# Fitting a nanobody to a DUF3828 protein from Hymenobacter

A surface that mixes exposed hydrocarbon with polar loops sets a binder two tasks: to cover the nonpolar groups without crowding them, and to replace the hydrogen bonds that polar groups lose when water leaves. This site on a DUF3828 domain-containing protein from Hymenobacter poses both, with helices bearing leucine and tyrosine beside loops carrying proline, glutamine and aspartate.

Target sequence: MKAKILRFLLLIGCLSTSPYYGVQAQNTSTDRQAIAMLKEFYVAYITASSEPPTTDALKKLAALPKKYCTAGLLRKINAQYQQGHLDADPFTQSQDVDLSWRNTLVVRRDVRGANFYSVTLGDDISRFKVVIQLTVLKQSNSFRISSIRSFKYKNF

Starting nanobody: QVQLQQSGGGLVQAGGSLRLSCAASGRTSSIKTSGWFRQAPGKEREFVGGINGSDGRITYADSVRGRFTISRDDAKATVYLQMNSLKPEDTAVYYCATGNFGSWGGLAFGIAIWGQGTQVTVSS

Numbering runs sequentially along each chain and follows no antibody scheme. The nanobody's third binding loop, CDR3, supplies most contacts, while its framework meets the helix around target L58. All structures and outcomes here are computed predictions, untested by experiment.

## G105A

Predicted affinity rises over that of the starting design. The CDR3 glycine only grazes target L61, whereas alanine rests against it. The added methyl group probably fills a small nonpolar gap and may also restrain the loop. This candidate becomes the running best.

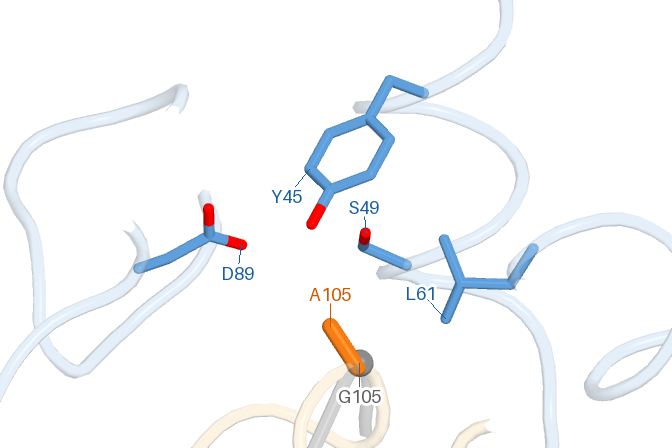
G105A beside target Y45, S49, L61 and D89, with the old side chain gray, the new one orange and target residues blue. In every panel, a dashed line is a polar contact in that particular model; the text follows the consensus of the predictions, so the two can differ.

## W104Y

This candidate is a poorer predicted binder and is set aside. Either CDR3 ring lies against target P53, but tyrosine offers less surface, which may explain the decline. Elsewhere, binder S103 loses contact with target V97, while the backbone of binder G99 gains a hydrogen bond to target Y81.

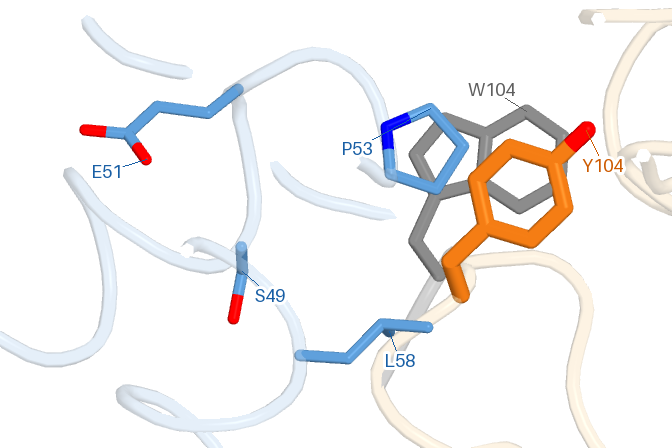
W104Y with target S49, E51, P53 and L58.

## T59L

Predicted affinity is about the same. In CDR2, threonine touches target P53, and leucine touches the adjacent P52 instead. One proline contact appears to be worth roughly as much as the other, and the running best keeps threonine.

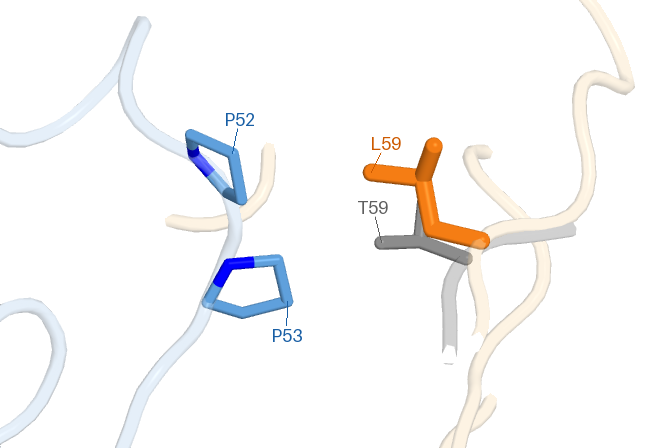
T59L beside target P52 and P53.

## I113V

The modelled interaction hardly changes. Both branched side chains lie against target Y81, suggesting that isoleucine's extra carbon contributes little at this end of CDR3. The substitution is not kept.

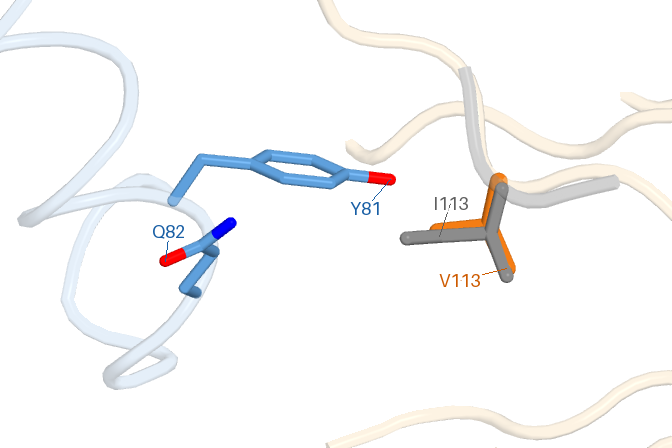
I113V near target Y81 and Q82.

## T98S

By the model, this candidate is about as likely to bind as the running best. Threonine and serine, at the base of CDR3, each only brush target Y81, so the lost methyl group seems peripheral. Threonine stays.

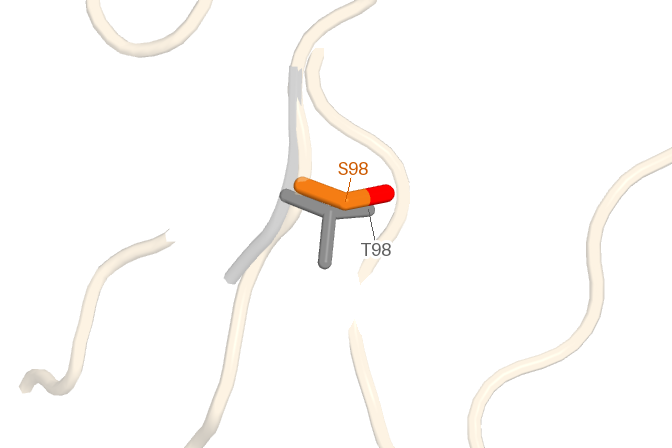
T98S, with no target residue near enough to be drawn.

## S54P/T98G/N100S/S103L

Predicted affinity falls sharply, and the set is discarded. In CDR2, proline replaces serine's hydrogen bond to target D96 with packing against Q95. In CDR3, positions 98 and 100 keep their contacts, while L103 still touches target V97 but loses the backbone hydrogen bond with Q95.

Binder D55 now approaches target D96, a potentially repulsive pairing of negative charges. Binder F47 also loses its hydrogen bond to target T55, and binder A105 leaves target L61. The disturbance is widespread and cannot be assigned to one substitution.

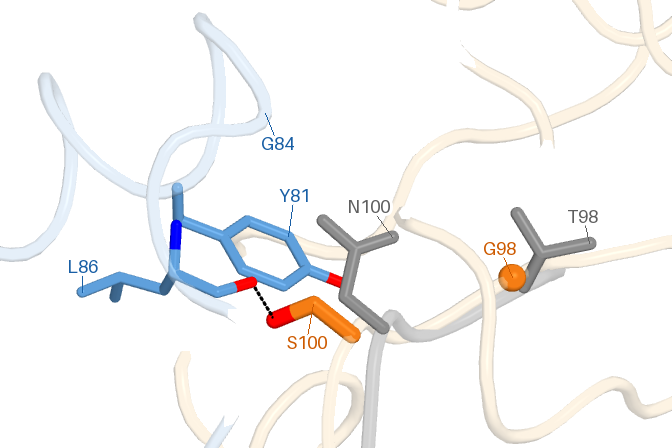
N100S and T98G with target Y81, G84 and L86.

## S103T

The modelled interface improves. Threonine keeps serine's contact with target V97 and adds D96, although the backbone hydrogen bond with Q95 disappears. Binder F47 gains contact with target T54, while binder S54 and F101 lose their links to target D96 and Q95, respectively. Closer packing by a small branched side chain plausibly outweighs these losses. The substitution is carried forward.

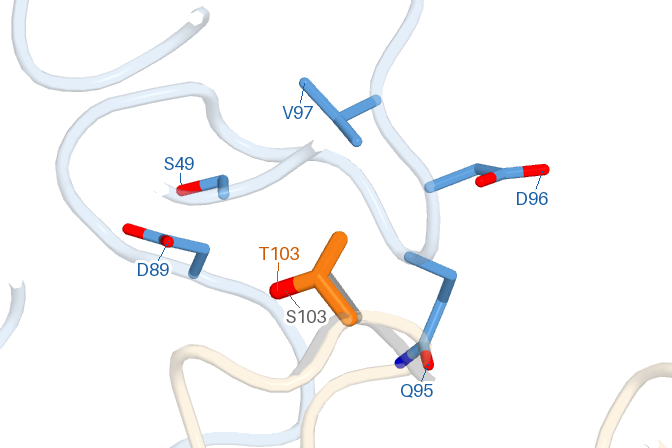
S103T among target S49, D89, Q95, D96 and V97.

## F109W

The modelled interaction gets much weaker. In the running best, this CDR3 phenylalanine only skims target A62; tryptophan reaches A62, P65, I77, P90 and F91. The added contacts do not explain the result, though fitting so large a ring may strain the loop or shift the binder, whose F47 loses target T54. Phenylalanine is retained.

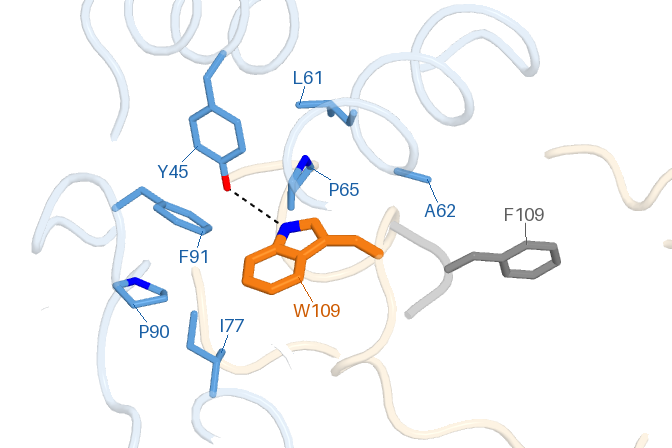
F109W among target residues including A62, P65, I77, P90 and F91.

## R27G/G99A/G102T/F109L

This combination is less likely to bind, by the model, and is dropped. Removing the CDR1 arginine eliminates a hydrogen bond to the backbone of target G84. Binder A99, like glycine, scarcely meets target Y81, and binder F101 loses contact with that ring. Meanwhile, binder T102 adds a hydrogen bond to target D96, and binder L109 reaches target P65. The lost contacts, or the replacement of two flexible CDR3 glycines, may outweigh the gains.

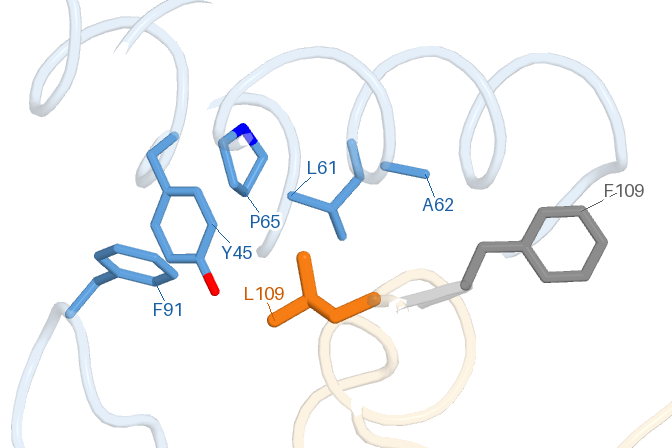
F109L near target Y45, L61, A62, P65 and F91, with the old binder laid onto the new pose.

## R27K

Predicted affinity holds roughly level. Lysine preserves arginine's positive charge and its hydrogen bond to the backbone of target G84, so either long donor seems adequate. The running best keeps arginine.

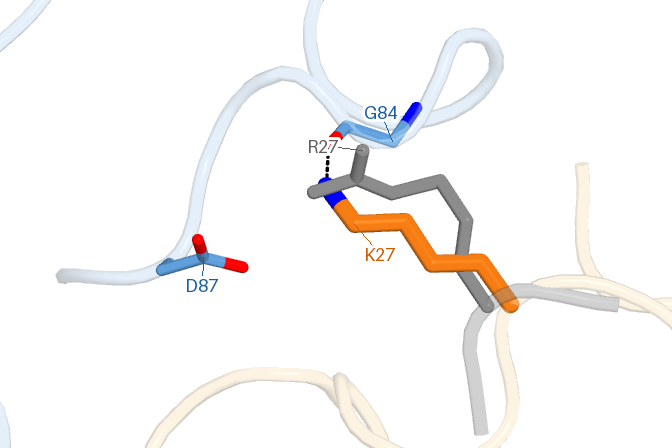
R27K beside target G84 and D87.

## L107I/F109I

The pair gives a better predicted binder and is carried forward. Binder position 107 gives up a marginal contact with target L58, while I109 settles against target L61, P65 and F91, where phenylalanine only skimmed A62. Binder I111 gains target I77, although binder N100 and F101 lose their contacts with target Y81. A compact aliphatic group may suit this hydrophobic patch, but neither substitution is tested alone.

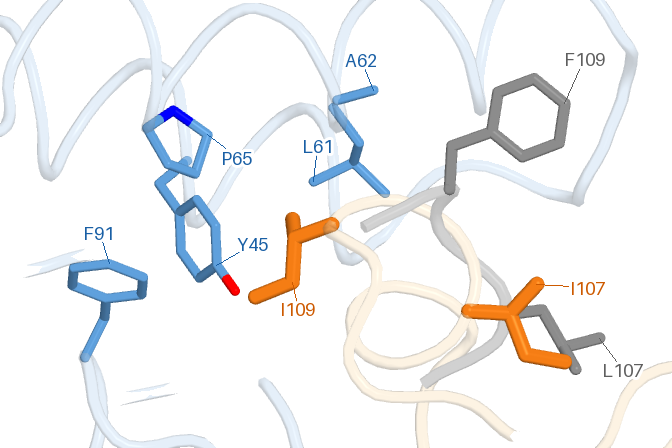
F109I and L107I with target Y45, L61, A62, P65 and F91, the old binder superimposed on the new pose.

## K32R/T98D/A112L/I113V

The modelled interface deteriorates badly, leaving the running best unchanged. Binder position 32, in CDR1, loses its faint contact with target Q95, and positions 98 and 112 lose theirs with target Y81. Binder V113 still touches that tyrosine and was neutral alone earlier, which casts suspicion on the other substitutions. Such small losses explain little; a charged aspartate at the base of CDR3 might unsettle the loop.

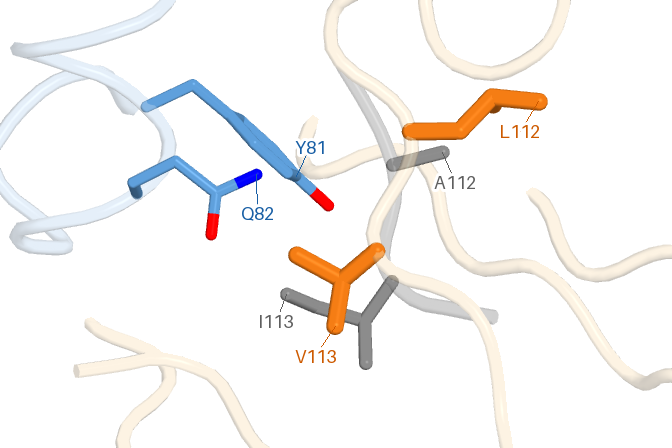
I113V and A112L with target Y81 and Q82.

## I58T/N100P/G102N/I111L

The modelled interaction gets stronger, and all four substitutions join the running best. Binder P100 trades a hydrogen bond to the backbone of target L86 for packing against Y81. Binder N102 keeps glycine's backbone hydrogen bonds to target Q95, lies against Q95 and D96, and forms a hydrogen bond with D96. Binder T103 regains its backbone pairing with target Q95.

Binder L111 holds target I77 and Y81 but releases L86 and P90, while binder position 58 remains without a steady contact. Proline against an aromatic ring and an amide against a polar loop are both plausible gains, though their contributions cannot be separated.

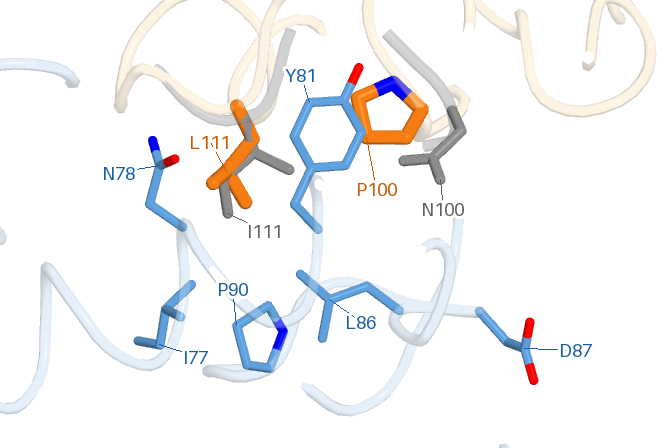
I111L and N100P among target I77, N78, Y81, L86, D87 and P90.

## A105V/A112W

Predicted affinity falls steeply, and neither substitution is kept. Binder V105 meets target Y45 instead of L61, and binder A108 shifts from target L58 toward P65. Binder W112 makes no lasting contact where alanine brushed target Y81. Valine may overfill the space that suits alanine, or tryptophan may disturb CDR3.

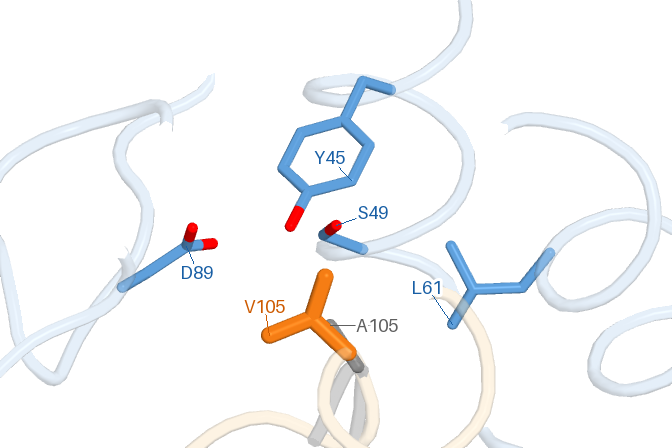
A105V beside target Y45, S49, L61 and D89.

## K32V/A105G/A108R/I113M

This candidate is a far poorer predicted binder and is rejected. Binder V32 loses lysine's contact with target Q95, and G105 gives up close packing against target L61. Binder R108 adds contact with target A62 and a hydrogen bond to the backbone of L58, while binder M113 still meets target Y81. Elsewhere, binder T59 leaves target P53, and binder P100 loses its hydrogen bond to target Q95. Reversing the favorable G105A substitution probably contributes, but need not account for the whole decline.

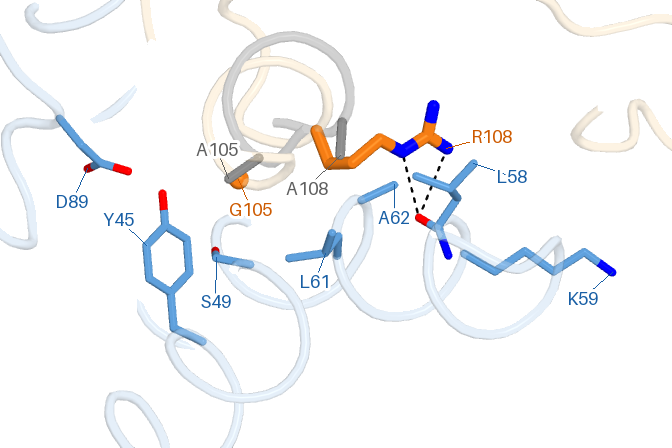
A108R and A105G with target residues including Y45, S49, L58, L61 and A62.

## The resulting design and what the target favors

The overall best carries I58T/N100P/G102N/S103T/G105A/L107I/F109I/I111L. It is a far better predicted binder than the starting nanobody, with a confidently modelled interface.

Final sequence: QVQLQQSGGGLVQAGGSLRLSCAASGRTSSIKTSGWFRQAPGKEREFVGGINGSDGRTTYADSVRGRFTISRDDAKATVYLQMNSLKPEDTAVYYCATGPFNTWAGIAIGLAIWGQGTQVTVSS

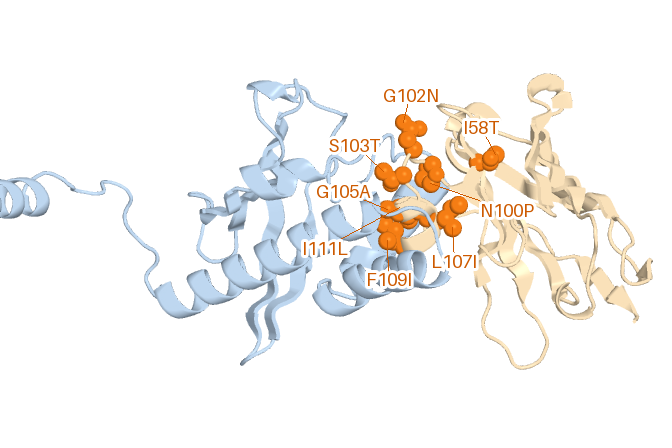
The whole final complex, with the target pale blue, the binder pale orange and side chains that differ from the start as orange spheres.

The predictions favor modestly sized nonpolar groups against the target's helices: alanine at binder 105 for target L61 and, on evidence from combined substitutions, isoleucine at 109 for target P65 and F91. Binder P100, L111 and I113 cover target Y81, with valine tolerated at 113. Along target Q95 to V97, they favor backbone pairing and compact polar side chains, with threonine at binder 103 and, less certainly, asparagine at 102.

At target P53, tryptophan is preferred to tyrosine at binder 104. Other contacts persist without being tested: binder F101 against target A88 to P90, framework F37 and F47 against target L58, and the salt bridge from binder E44 to target K59.

The predictions argue against tryptophan at binder 109 and glycine at 105. Added bulk at 105 or 112 and charge at 98 or 108 also warrant caution, although these appear only in combinations. At this site, fit seems to matter more to predicted affinity than the number of residues touched.